Researcher: A methionine lies just two positions from another on one strand of our target, the copper chaperone PCu(A)C from Dadabacteria bacterium. The binder is a nanobody, and both chains are numbered sequentially.

Target: MRKRLLFLLLFFLLPAPLAHGEGISVKDPWVRQNPPGTSVTAAYMVIENPGADDELLGISCACAREASIHVIEMKEDSDSMVMREVPSIAVPSGASLALSPGGTHVMLMGLSGDMDKSVVLELEFRSGARISVTAPVLSPKAARKHDHH

Starting nanobody: QVQLVESVGGLVQPGDSLRLSCAASGPNFDDYVMAWFRQVPGKEREFVSHIRTDGRTKYADSVEGRFTISRDSAKRTVYLQMNTLAPEDTAAYYCAAVDSSGPADENFLFWESWGQGTLVTVSS

A model of the two together, with the target as the first chain:
């Protein structure tokens, strides 16, 4: 009687990358090219939080002396919008928070000259997470085309 | 892409009037909302007025009743008539444009095209 030897192939699963499923991520970051003669611009991005509740406390850039988080509000008694500074913005568990033109955004202030073609933004969260992203500096028209292709 | 050129500004006395013009070059002038902004050195650029493609206008509170925006499609030009000028109206004045599908907003960051600016000085 022939004994059949059964070979068990043990497949070692490679660890999956954790960046997309477990921590805050920043997608599609960009900075608006500032109009000539101005020292202020805005940064835009999408913040995704698959984890626990968190809060964006701020963004920094070597390109600017300071930065602050702003929301857009309808001005009372008119059709115009105004910007209001907030100390932070909530990024709840499972949120996808868009920072976009016409909405919540980050103002970059005290720009000291022409910006490079890209800048590094550093995000700080209440959890202690710190995220660095490279953001292209784009005109509004170029930003509309700078998406998925 | 629209290109914008403001007229030469000027030095005027309090109570005087001045008319600025902004010539637009490039196609489709009638597709743009047109605006005037102004900037004092050391301060951020502020809204003065806009005029939509349908002729509706909006003014900053500080200029309403004194300034009038208008547009002339045949000349591809937008104007700012400034009456009863005061020293606080001293600034560099900028023409701006945004596509009519975009927001016509008091926030200067929403405007896509800009002129180089022209200085208006009101003596004190």
């Amino acid at each position: 009687m022939r004994k059949r030897l059964l070979f068990l192939l043990l497949f070692f699963l490679l660890p999956a990358p954790l960046a997309h499923g477990e921590g805050i991520s920043v997608k599609d970051p960009w900075v608006r090219q500032n109009p000539p003669g101005t020292s202020v611009t805005a940064a835009y991005m999408v913040i995704e939080n698959p984890g626990a509740d968190d809060e964006l406390l701020g963004i920094s850039c070597a390109c600017a002396r300071e930065a602050s988080i702003h929301v857009i509000e309808m001005k009372e008694d008119s059709d115009s919008m105004v910007m209001r500074e907030v100390p932070s913005i909530a990024v709840p568990s499972g949120a996808s928070l868009a920072l976009s033109p016409g909405g919540t955004h980050v103002m970059l202030m005290g720009l000291s000259g022409d910006m490079d073609k890209s800048v590094v933004l550093e995000l700080e969260f209440r959890s202690g997470a710190r995220i660095s992203v490279t953001a292209p500096v784009l005109s509004p028209k170029a930003a509309r085309k700078h998406d998925h292709h | 892409q629209v290109q914008l050129v403001e007229s030469v500004g000027g030095l005027v006395q309090p109570g005087d009037s001045l008319r600025l013009s902004c010539a637009a070059s490039g196609p489709n002038f009638d597709d743009y909302v047109m605006a005037w902004f102004r900037q004092v050195p050391g301060k951020e650029r502020e809204f003065v007025s806009h005029i939509r493609t349908d002729g509706r206008t909006k003014y900053a509170d500080s200029v309403e009743g004194r300034f009038t925006i208008s547009r002339d499609s045949a000349k591809r030009t937008v104007y700012l008539q400034m009456n009863t000028l005061a020293p606080e109206d001293t600034a560099a004045y900028y023409c701006a444009a945004v596509d009519s599908s975009g927001p016509a907003d008091e926030n200067f960051l929403f405007w896509e095209s800009w002129g180089q600016g022209t200085l208006v000085t009101v003596s004190s």

Modeller: Every structure and binding change here is a computed prediction, not an observation. The starting nanobody, our first baseline, has no reliably modelled pose.

Researcher: Should E106H, in the nanobody's CDR3, be avoided?

Modeller: Not necessarily; it is predicted to be neutral. Neither the acid nor the histidine gives a dependable pose, so there are no contacts to compare. The baseline stays.

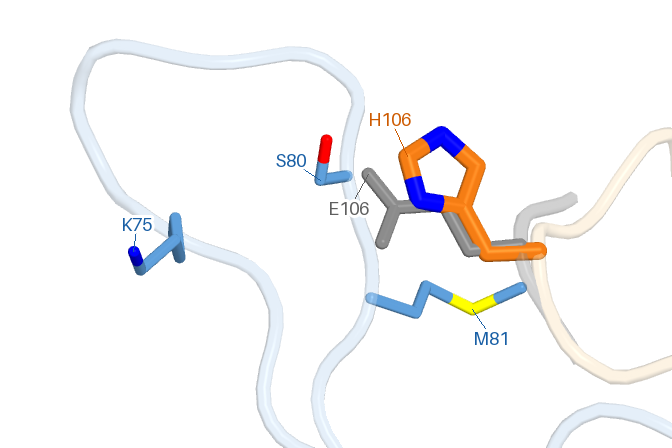
E106H near target K75, S80 and M81, with the old side chain gray, the new one orange and target residues blue. Throughout, dashed lines are the polar contacts of just the one model drawn; the discussion ignores those that don't recur across predictions.

Researcher: Does F108L, also in CDR3, improve binding?

Modeller: Yes, in the prediction. A credible pose appears, with L108 against target P35, T38 and V40. Leucine may fit this small, largely nonpolar patch more easily than a rigid ring does. This mutant becomes the baseline.

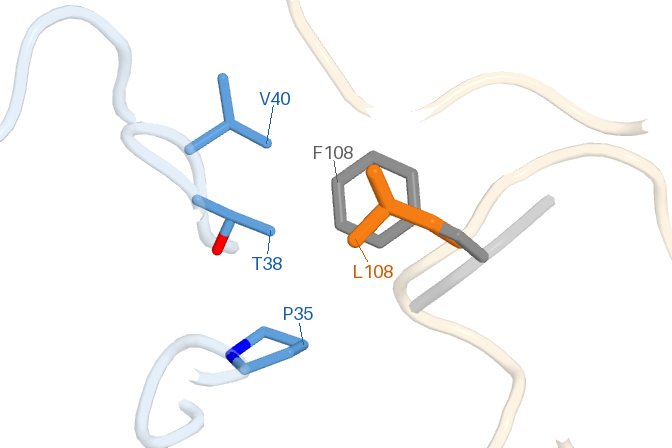
F108L with target P35, T38 and V40.

Researcher: Is the neighbouring L109V enhancing, neutral or detrimental?

Modeller: Neutral, as modelled. L109 makes a backbone hydrogen bond to target R32 and lies against R32, T41, A42 and M107. Valine keeps the bond and touches V40, T41 and M107, so a shorter hydrophobe seems adequate. The baseline keeps leucine.

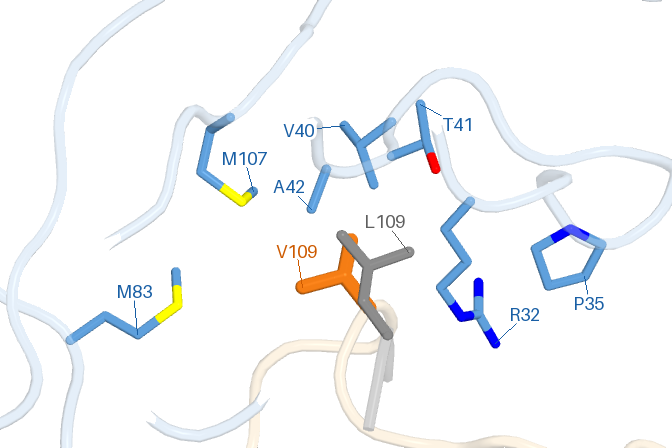
L109V with target R32, V40, T41, A42 and M107.

Researcher: Should F110S, next along the loop, be avoided?

Modeller: Yes, predicted binding drops. The F110 ring rests on target I72 and G102, and with serine the pose becomes uncertain. A small polar group probably cannot cover that surface, so F110 stays.

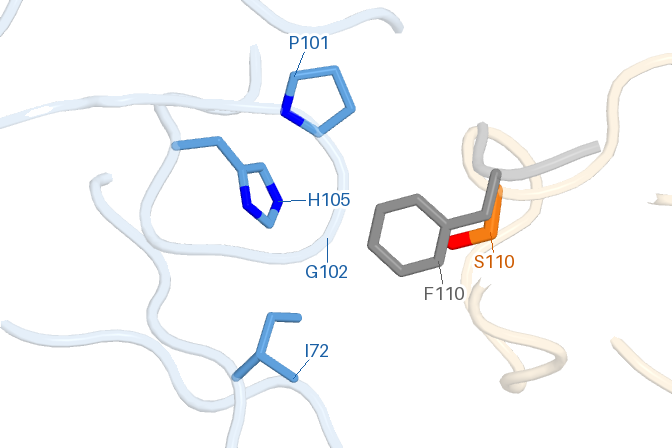
F110S with target I72, P101 and G102.

Researcher: Does F110H improve binding?

Modeller: No, it is expected to make binding worse. The pose is again unreliable. Histidine has a ring, but a smaller, more polar one, which may be a poor partner for target I72. The baseline is unchanged.

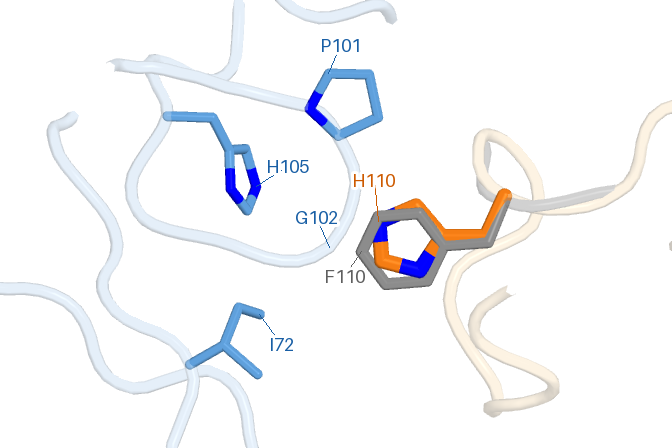
F110H with target I72, P101 and G102.

Researcher: How would you classify F110Y?

Modeller: Neutral in the model. Tyrosine keeps the contact with target G102 and trades I72 for P101. Together, these mutants suggest the position needs a six-membered aromatic ring and tolerates a hydroxyl on it. The baseline retains phenylalanine.

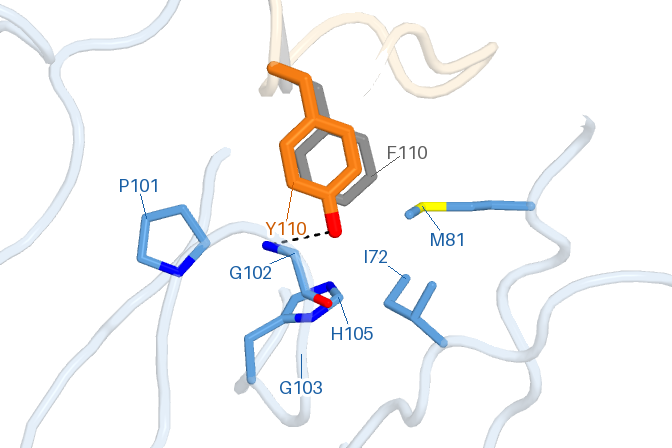
F110Y with target I72, P101 and G102.

Researcher: Should R56A in CDR2, combined with L109F, be avoided?

Modeller: Yes, computed binding falls sharply. No trustworthy pose remains. Alanine cannot make the salt bridge from R56 to target D79, and phenylalanine may crowd the space L109 occupies by target T41, A42 and M107. Either could be responsible, and neither is kept.

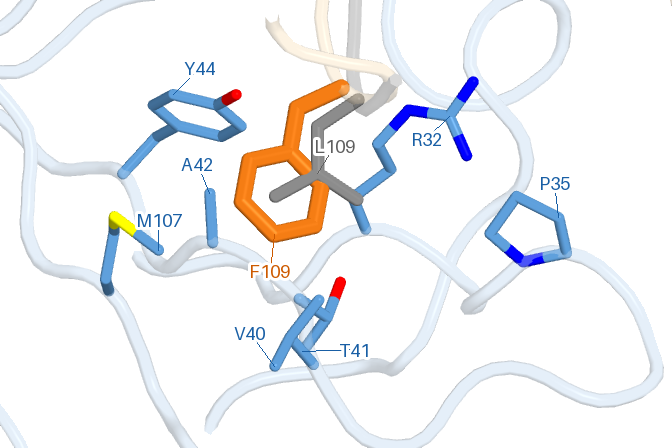
L109F with target R32, T41, A42 and M107.

Researcher: Does E112D, in CDR3, improve binding?

Modeller: No, the prediction is roughly neutral. The shorter acid still touches target P140 and forms the salt bridge with R144. Elsewhere, L109 stops packing against target R32 and F110 leaves G102, with little apparent cost. E112 stays.

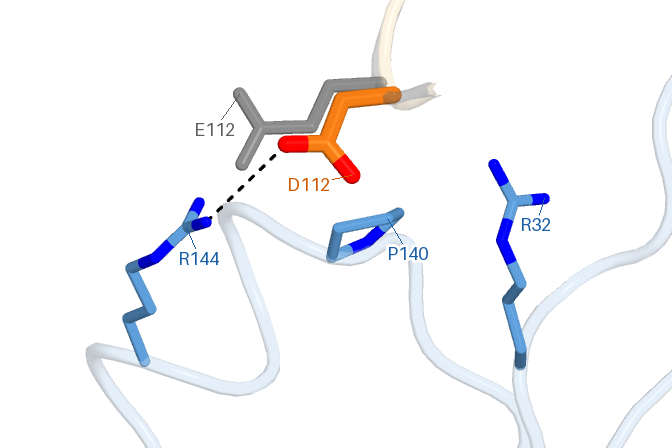
E112D with target R32, P140 and R144.

Researcher: How do you classify D105M with E112W, both in CDR3?

Modeller: Neutral, by the prediction. D105 touches target M81, whereas the methionine finds no lasting partner. Tryptophan gives up the R144 salt bridge but spreads over target W30, R32, P140 and A143. Broader packing may replace the charge pair, though the two substitutions could also offset each other. Neither is carried forward.

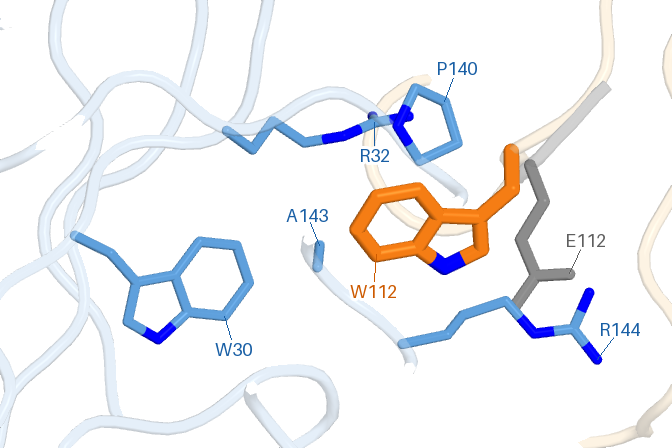
E112W with target W30, R32, P140, A143 and R144.

Researcher: Should the CDR3 pair A104V and N107H be avoided?

Modeller: No, it boosts predicted binding. A104 has no persistent contact, while V104 makes backbone-to-backbone hydrogen bonds with target D79 and M81. Valine favors extended backbones, which may help it line up with that strand. N107 touches target M83, and H107 reaches both M83 and M107, plausibly because a flat ring sits well against methionines.

Nanobody K58 also comes near the like-charged target K75, yet the pair becomes the baseline. The credit cannot be divided between the two substitutions.

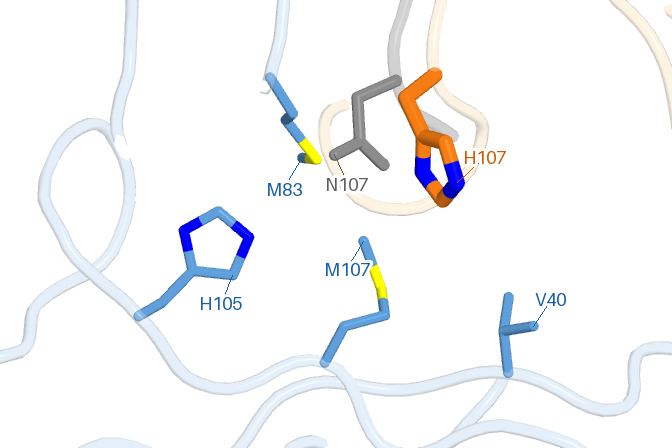
N107H with target V40, M83 and M107.

Researcher: Does L108P with L109M improve binding?

Modeller: No, modelled binding is much worse. The pose is no longer dependable. L108 lies on target P35, T38 and V40, and proline could both reduce that packing and distort the backbone beside the bond from L109 to target R32. Flexible methionine may also fit less well than L109. Their effects cannot be separated, and both leucines stay.

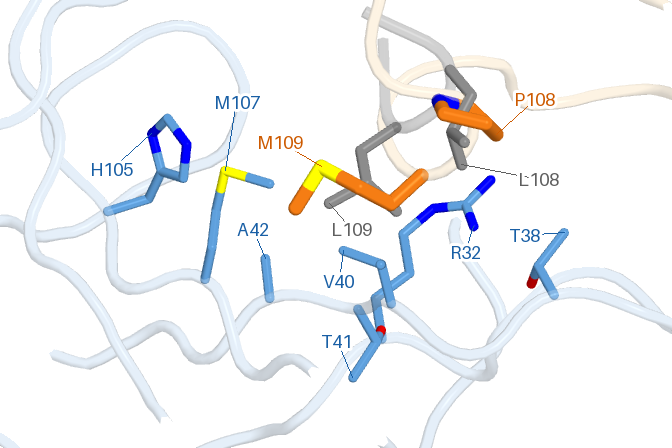
L108P and L109M with target R32, T38, V40, T41 and M107.

Researcher: Is L108K enhancing, neutral or detrimental?

Modeller: Strongly detrimental, as predicted. This substitution alone leaves no convincing pose. Target P35, T38 and V40 offer no negative charge to pair with lysine, so a compact hydrophobe probably suits them better. L108 remains.

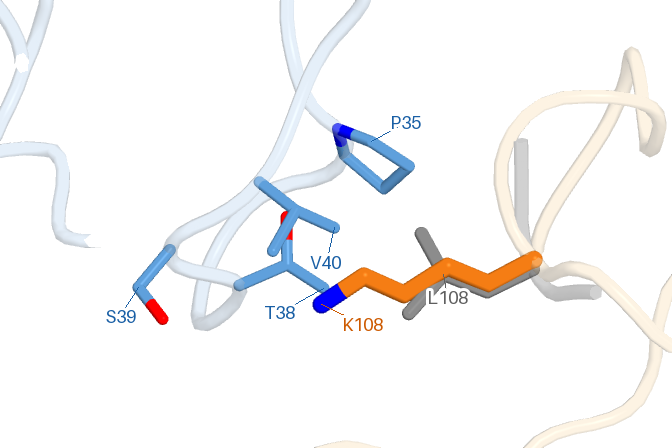
L108K laid onto the earlier design's pose, with target P35, T38 and V40.

Researcher: Should D105G be avoided?

Modeller: No, it greatly boosts computed binding. D105 rests against target M81, which glycine only grazes. The gains are elsewhere in CDR3: P103 meets target G102, L109 reaches M83 and F110 contacts I72. In exchange, P103 leaves target M74, V104 loses its backbone bond with D79, and R52 in CDR2 stops packing against D79.

Glycine's flexibility or small size may let the loop settle more closely. Losing the charge may not be the whole explanation, since the earlier mutant containing D105M is neutral. This becomes the baseline.

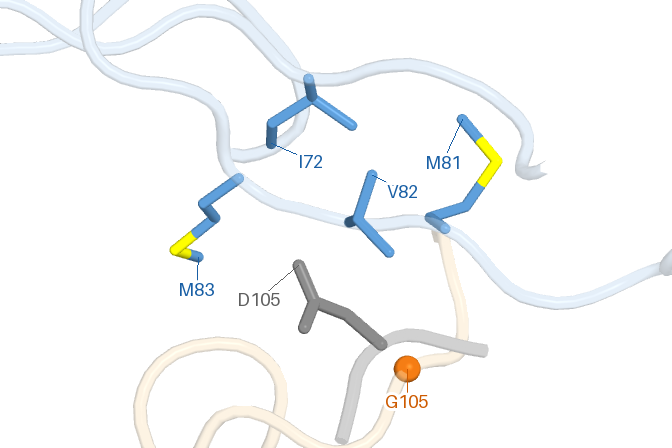
D105G with target I72, M81, V82 and M83.

Researcher: Does N28D, in CDR1, improve binding?

Modeller: No, it is expected to be roughly neutral. Neither residue makes sustained contact with the target, so the added charge has no evident partner. N28 stays.

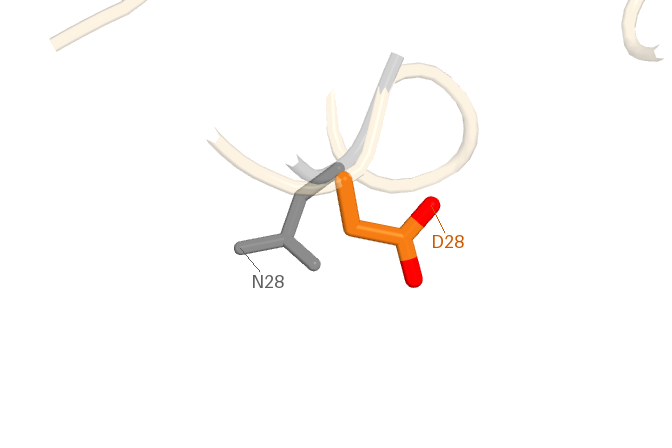
N28D, with no target residue close enough to be drawn.

Researcher: How would you classify L109Q?

Modeller: Strongly detrimental in the model. L109 bonds through its backbone to target R32 and nestles among R32, V40, T41, M83 and M107. Glutamine holds none of these, and the pose shifts. R52 loses its salt bridge with target D79, L108 leaves V40 and F110 leaves M81. Since valine is tolerated here, polarity in a largely hydrophobic site is the likely problem. Leucine stays.

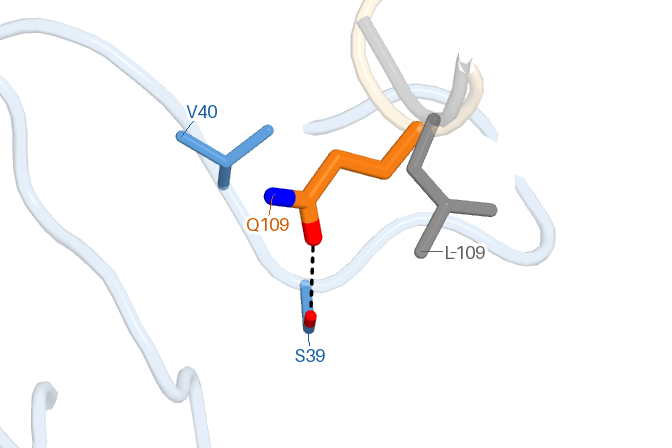
L109Q with the old binder laid onto the new pose, beside target S39 and V40.

Researcher: Which design comes out best overall?

Modeller: The one carrying A104V, D105G, N107H and F108L. It has a confidently modelled interface and is predicted to bind far better than the start.

Final nanobody: QVQLVESVGGLVQPGDSLRLSCAASGPNFDDYVMAWFRQVPGKEREFVSHIRTDGRTKYADSVEGRFTISRDSAKRTVYLQMNTLAPEDTAAYYCAAVDSSGPVGEHLLFWESWGQGTLVTVSS

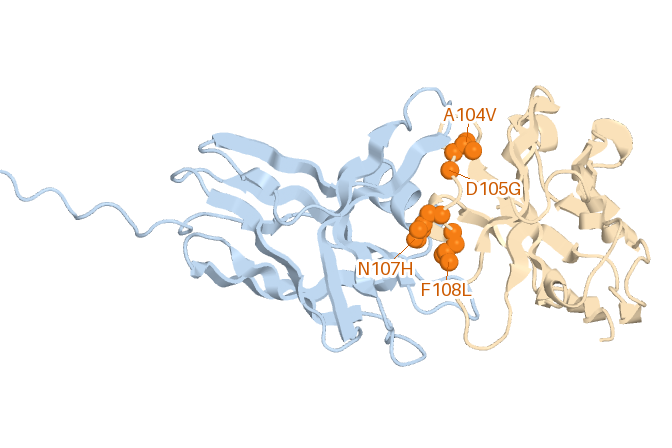
The final complex, with the target pale blue, the binder pale orange and side chains that differ from the start as orange spheres.

Researcher: What does this target want from a binder?

Modeller: The predictions favor a hydrophobic CDR3 core. Position 108 suits leucine, against target P35 and V40. Position 109 takes leucine or valine, near target V40, T41 and M107. Position 110 takes phenylalanine or tyrosine, and the final F110 covers target I72 and M81 through M83. Glycine is favored at 105, and V104 and H107 are favored as a pair.

Backbone hydrogen bonds hold this loop in place, from V104 to target M81 and from L109 and W111 to target R32. Around it, R52 and R56 form salt bridges with target D79, while framework Q39, R45 and W114 meet the target loop from P35 to T38. Position 112 is permissive, although the final E112 pairs with target R144.

The predictions argue against phenylalanine or lysine at 108, glutamine at 109, and serine or histidine at 110. They also disfavor R56A with L109F and L108P with L109M, though only as pairs.